Biochemist: The target is a bacterial transcriptional repressor: MVSKLRSRGVRMTPQRLGVLKTLAGSVNHPTVEEIYEQIKRQFPTVSLATVYKTVSLLKGLNEVLELGFPDASNRYDGYRPFPHPHVICVRCRKIMDPELVNLEAISAEMSRKTGYEIQYHRLDFFGICPECRKSG

The starting binder is a nanobody, numbered sequentially: EVQLVESGGGLVQPGGSLTLSCAASGFTGTFNHMAWYRQAPGKKRELVAGVYSLGVTNYMDSVKGRFTISRDNAKNSVYLQMNSLRAEDTAVYYCAAYSASGGYRLYWGQGTLVTVSS

The two are predicted to dock like this:
């Protein structure tokens, strides 16, 4: 209900909730432009600027994860909104979300070796996807 | 110490129903996201359903229309109503809860077995 949103100082309009629902159902790490094209079907009057502002708001609330890359538009993960590994194709920019079973052990080793209390991590791998490998 | 405890698993016939419950203890606040995952033997763990603190939900395609996720923020609990159960729903079901406060922590339960068999 609206009262919980007001206690956070955030107004969640139907358009804003629609953006979150679109991200929550998206396994493919969309850009803001891709989110816009999808949400516009439900809300034809929505502007790209409104979608950008909403995604920025959701990122600031820690409801979605931003995947930033130096030479490409940012992508977003609302399907798994917590830090996890990504594998990126350097040719087509396809992103995969593999499970990595020893991630806690890696964090523990880093703590032992440095004395740091590990707060979070970013773990990305870059390679060539099977489809791009076929194309030579 | 945050602990997630699942309950409600068991043996059920095809077409039957079960309700899974998961309660968090040791956490004072609202989780950003609570979810149910499942893992069948020899398969990857997969997201079954998720719910945000704002009430938005998502479901994997094969369970849409049959499963309903809900949460109780006051109890830090999440529920999965499973209807029209099928043999392929047989798996260990895990509760997961994510908090951005305190270092972006993802917490897991120990799992509860659901077996759908005649």
């Amino acid at each position: 209900m609206v009262s919980k949103l007001r206690s956070r100082g955030v107004r969640m309009t139907p358009q804003r909730l629609g953006v979150l629902k679109t991200l929550a159902g998206s396994v493919n790490h969309p850009t803001v432009e891709e989110i816009y094209e999808q949400i516009k079907r439900q809300f034809p009057t929505v502007s790209l600027a409104t979608v950008y502002k909403t995604v920025s708001l959701l990122k600031g609330l820690n409801e979605v994860l931003e995947l930033g890359f130096p030479d490409a538009s940012n992508r977003y993960d609302g399907y798994r909104p917590f830090p996890h590994p990504h594998v990126i194709c350097v040719r087509c920019r396809k992103i995969m979300d593999p499970e990595l079973v020893n991630l806690e052990a890696i964090s523990a080793e880093m703590s032992r070796k440095t004395g740091y209390e590990i707060q979070y991590h970013r773990l990305d791998f870059f390679g060539i996807c099977p489809e791009c490998r076929k194309s030579g | 110490e945050v602990q997630l405890v699942e309950s409600g698993g068991g043996l059920v016939q095809p077409g039957g129903s079960l309700t899974l419950s998961c309660a968090a203890s040791g956490f004072t606040g609202t989780f950003n996201h609570m979810a149910w995952y499942r893992q069948a033997p020899g398969k990857k763990r997969e997201l079954v359903a998720g719910v945000y603190s704002l009430g938005v939900t998502n479901y994997m395609d094969s369970v849409k229309g049959r499963f309903t996720i809900s949460r109780d923020n006051a109890k830090n609990s999440v529920y999965l109503q499973m209807n029209s159960l099928r043999a392929e729903d047989t798996a260990v079901y895990y509760c997961a809860a994510y908090s951005a406060s305190g270092g972006y922590r993802l917490y897991w339960g120990q799992g509860t077995l659901v077996t759908v068999s005649s």

Structural biologist: Every structure and binding outcome here is computed, not measured.

Biochemist: What does N32→W/V56→T/N58→D do to the binder?

Structural biologist: Originally, N32 and N58 hydrogen-bond to the target backbone at L61 and A24 respectively, while V56 rests against target L20 and K21. The mutant is predicted to be strongly deleterious. It has no reliable pose, so contacts cannot explain why.

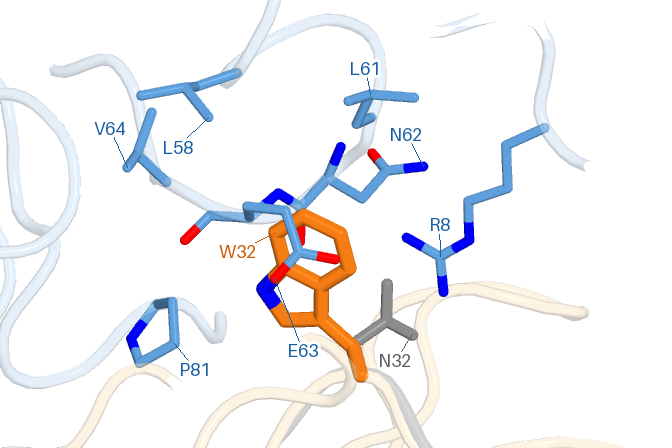
N32→W overlaid on the template pose near target L61 and N62, with the old side chain gray, the new orange and target residues blue. Throughout, dashed lines are the polar contacts of just the one model drawn; some don't hold up in repeat predictions, and the text doesn't count them.

Biochemist: And Y52→S, in CDR2?

Structural biologist: Y52 lies against target L20, A24, E63 and P81 and bonds to the G78 backbone. Serine is predicted to be beneficial, and this mutant becomes the template. Its new hydrogen bond to target E63 may contribute, as may a salt bridge appearing between framework R45 and target E99.

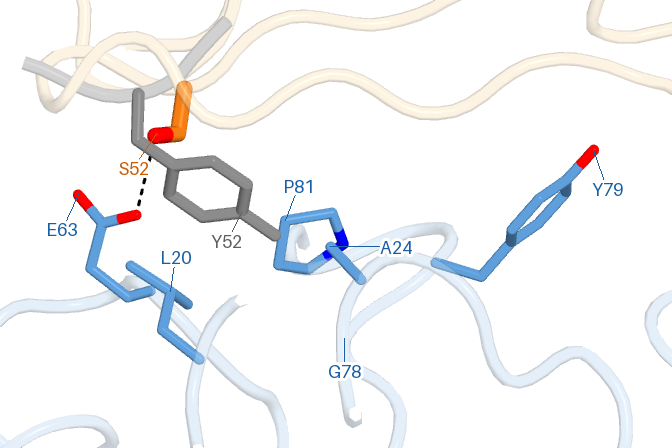
Y52→S beside target L20, E63 and P81.

Biochemist: What about S52→P?

Structural biologist: S52 supplies that bond to target E63. The mutant is predicted to bind far worse. Proline only grazes E63, and binder R105 loses its salt bridge to target E104. Proline cannot donate a hydrogen bond, and its ring may distort the loop.

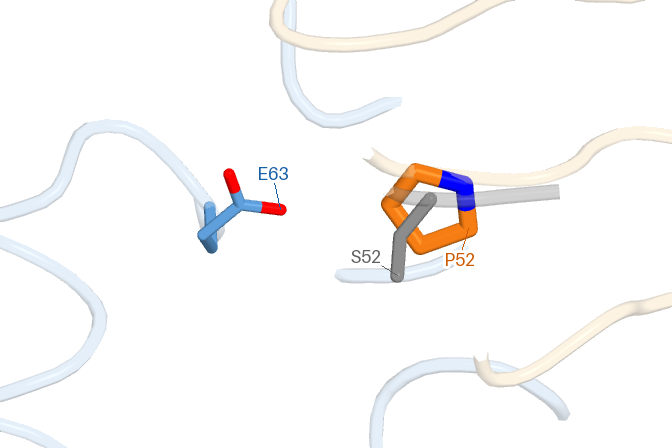
S52→P beside target E63.

Biochemist: How does H33→Q/N58→Y/Y98→I fare?

Structural biologist: H33 touches target P81, Y98 covers target F82 and P83, and N58 bonds to the target backbone at A24 and Y79. Replacing them is expected to hurt greatly. No dependable pose emerges, leaving the cause unresolved.

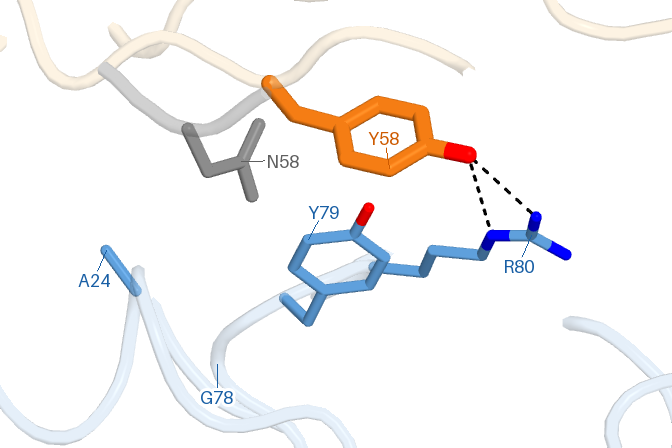
N58→Y with target A24 and Y79.

Biochemist: And S52→N/Y98→G/Y104→F?

Structural biologist: S52 bonds to target E63; in CDR3, Y98 meets target F82 and P83, and Y104 spans target P83 and I118 through H121. The combination is predicted to be deleterious. F104 pairs backbones with target Q119, but N52 makes only glancing contact and G98 nothing steady, so lost packing and bonding may both matter.

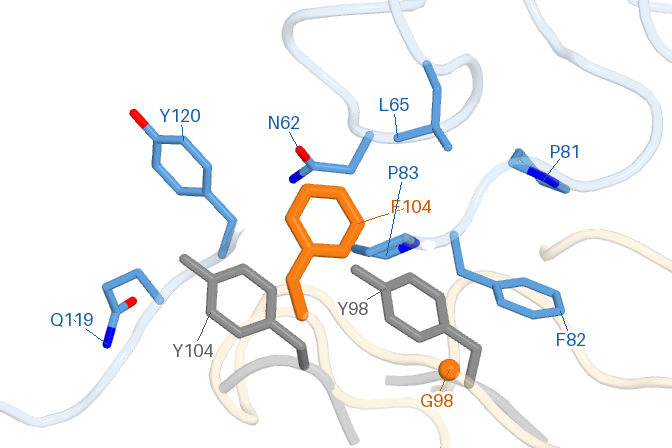
Y104→F/Y98→G near target F82, P83 and Q119.

Biochemist: What happens with H33→L/Y98→V/A100→T?

Structural biologist: H33 and Y98 cover target P81 through P83, and A100 touches target N62. This mutant is predicted to bind worse. T100 keeps its partner, but L33 and V98 both settle on target F82, suggesting that the original rings cover the flanking prolines better.

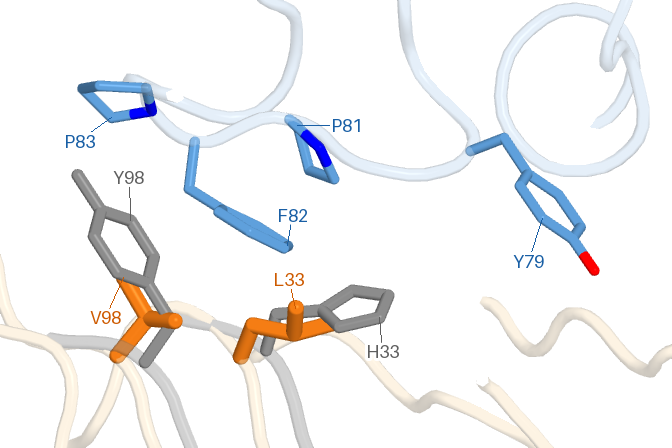
H33→L/Y98→V against target P81, F82 and P83.

Biochemist: And T57→V/G102→H/G103→A?

Structural biologist: The originals merely brush target A24 and E117 through Q119. The change is predicted to be neutral, so the template stays. A103 reaches target Y120, while V57 remains peripheral and H102 finds no stable partner; little seems at stake here.

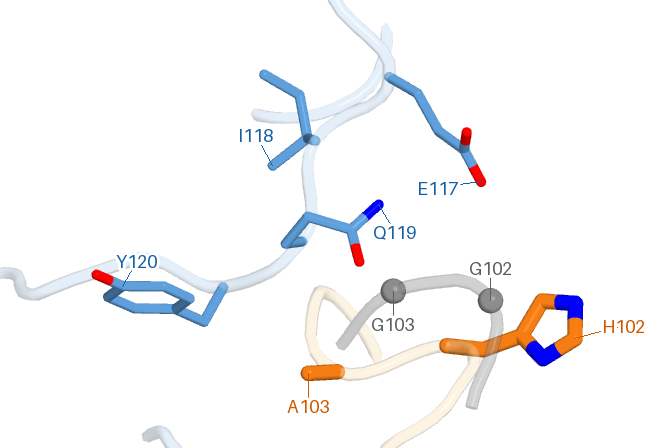
G103→A/G102→H along target E117 through Y120.

Biochemist: What of G103→V/Y104→V/R105→K?

Structural biologist: G103 skims target I118 and Q119, Y104 lies along that stretch and P83, and R105 pairs with target E104. Predicted binding is about unchanged, and the template stands. V103 touches target E117, V104 retains much of the packing and bonds to the target Q119 backbone, and K105 keeps the salt bridge, apparently preserving what matters.

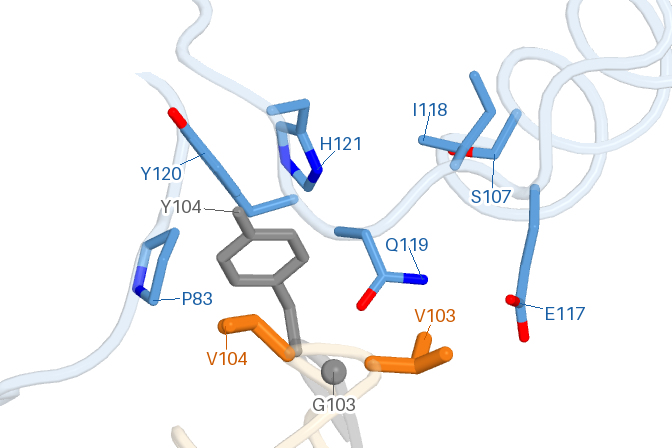
Y104→V/G103→V near target P83, E117 and Q119.

Biochemist: How about L54→Y/N58→Y/Y104→N?

Structural biologist: L54 contacts target M1, L5, L20 and E63, N58 bonds to the target backbone, and Y104 covers target P83 and I118 through H121. These substitutions are expected to hurt. Y54 reaches target R8, M12 and L61, but Y58 loses the backbone bonds and N104 packs less widely, perhaps outweighing that gain.

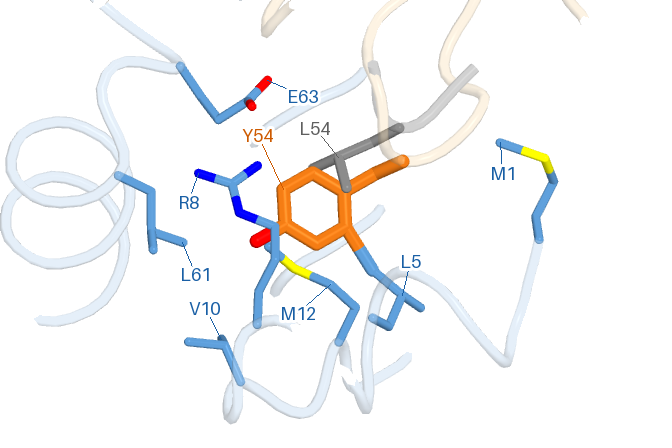
L54→Y among target R8, M12 and L61.

Biochemist: And N58→T/Y59→W/G102→P?

Structural biologist: N58 bonds to target A24 and Y79, while Y59 and G102 graze target Y79 and E117 respectively. The set is predicted to be deleterious. W59 gains a bond to target Y79 through its backbone, but T58 only packs. Losing the asparagine's bonds, or binder R105's salt bridge, could be responsible.

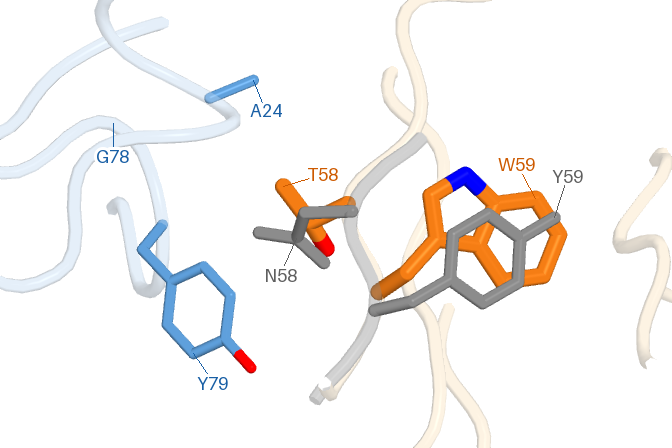
N58→T/Y59→W beside target A24 and Y79.

Biochemist: What does N32→D/S53→R/L54→F do?

Structural biologist: N32 lightly touches target K4 and L61 through E63, S53 bonds to target K4 and E63, and L54 meets target M1, L5, L20 and E63. The mutant is predicted to bind better and becomes the template. D32 and R53 make little contact, whereas F54 nestles against target M12, L20, L61 and E63. Its ring plausibly suits this largely hydrophobic patch, though no mutant isolates it.

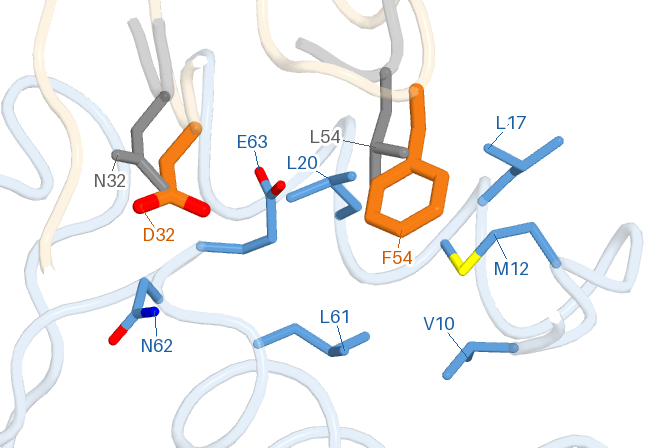
L54→F/N32→D near target M12, L20 and L61.

Biochemist: And S52→Y/F54→N/Y104→L?

Structural biologist: S52 now just brushes target L20 and E63, F54 occupies that patch, and Y104 adds hydrogen bonding with target H121 to its packing. Binding is predicted to be far worse, with no trustworthy pose. Removing both aromatic contacts is one possible cause.

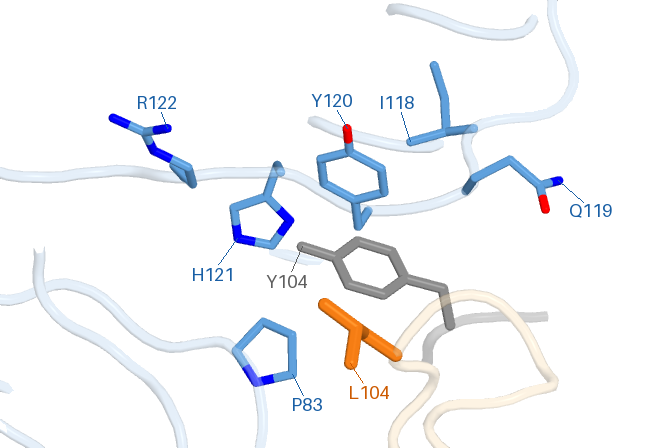
Y104→L overlaid on the template pose near target P83, Y120 and H121.

Biochemist: What about D32→N alone?

Structural biologist: D32, in CDR1, sits loosely by target L61 through E63. The reversion is predicted to be neutral and is not kept. Binder N32 and R53 bond to the target L61 backbone, and R53 pairs with target E63, but contacts lost by binder H33 and L47 may offset this.

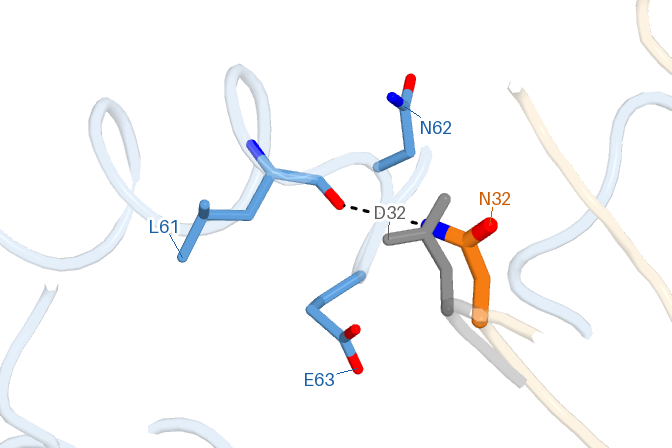
D32→N beside target L61, N62 and E63.

Biochemist: And V56→F/N58→M/Y98→M?

Structural biologist: V56 leans on target L20 and K21, N58 bonds to target A24 and Y79, and Y98 covers target F82 and P83. This is predicted to be strongly deleterious. Without a credible pose, crowding at binder position 56 or lost hydrogen bonds are only guesses.

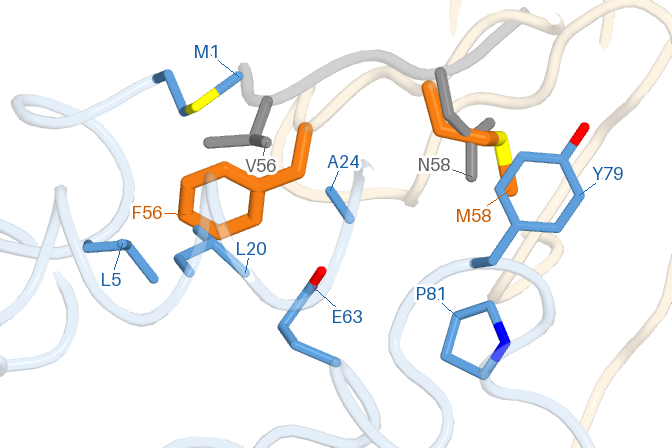
V56→F/N58→M with target L20, A24 and Y79.

Biochemist: How does V56→T/Y59→R/G103→L fare?

Structural biologist: V56 contacts target L20 and K21, while Y59 and G103 skim target Y79 and I118. The trio is expected to hurt badly. R59 stays marginal and L103 meets target I118. T56 trades target K21 for a bond to E63, and binder F54 leaves target L20, so added polarity may disturb the hydrophobic packing.

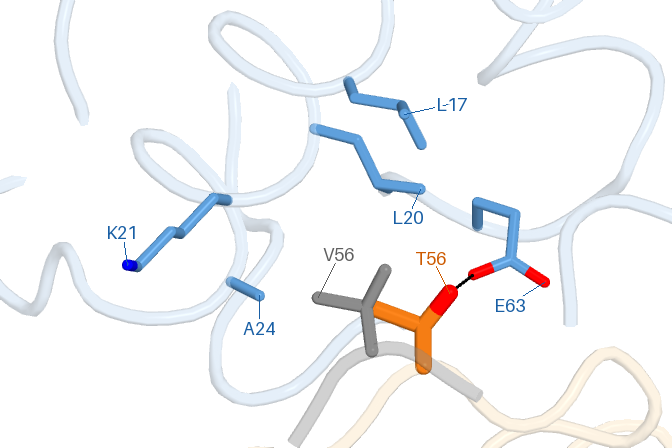
V56→T near target L20, K21 and E63.

Biochemist: And D32→N/S52→H/G103→P?

Structural biologist: All three touch lightly: D32 at target L61 through E63, S52 at target L20 and E63, and G103 at target I118. The mutant is predicted to be beneficial and becomes the template. H52 packs against target L20 and P81 and hydrogen-bonds to E63 and the G78 backbone. N32 bonds to the target L61 backbone, P103 meets target Q119, and binder R53 pairs with target E63. Since D32→N alone is predicted to be neutral, histidine or proline probably contributes.

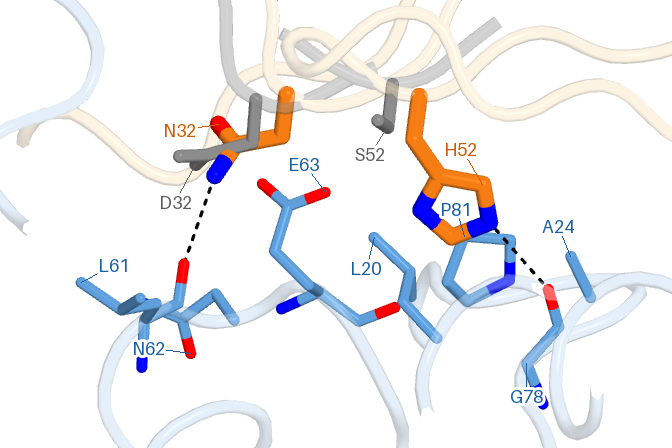
S52→H/D32→N among target L61, E63, G78 and P81.

Biochemist: Which design is best overall?

Structural biologist: That template, carrying Y52→H/S53→R/L54→F/G103→P, is predicted to bind far better than the start, with a confidently modelled interface: EVQLVESGGGLVQPGGSLTLSCAASGFTGTFNHMAWYRQAPGKKRELVAGVHRFGVTNYMDSVKGRFTISRDNAKNSVYLQMNSLRAEDTAVYYCAAYSASGPYRLYWGQGTLVTVSS

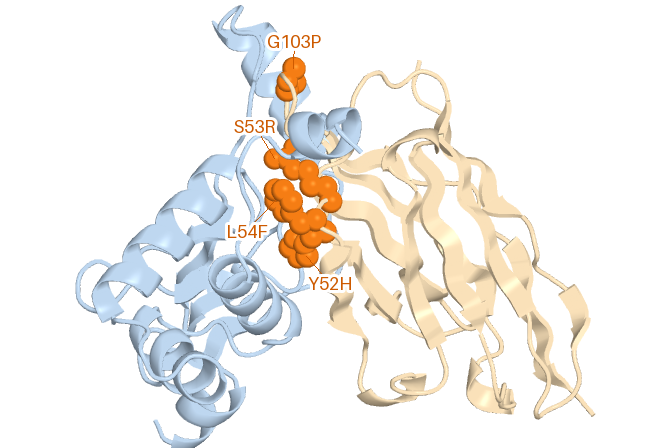
The final complex, with the target pale blue, the binder pale orange and side chains differing from the start as orange spheres.

Biochemist: What does this target want from a binder?

Structural biologist: In CDR2, the predictions favor a hydrogen-bonding residue smaller than tyrosine at 52, facing target E63, with R53 offering a complementary charge. They favor hydrophobic F54 against target M12 and L61, compact V56 against target L20 and K21, and N58 beside target A24 and Y79.

Elsewhere, they favor rings at binder 33 and 98 over target P81 through P83, tyrosine or possibly valine at 104 against target P83 and Y120, and a positive charge at 105 for target E104.

They disfavor proline at binder 52, and every mutant replacing V56, N58 or Y98 is predicted to bind worse. Most substitutions come in groups, however, so these individual preferences remain inferences.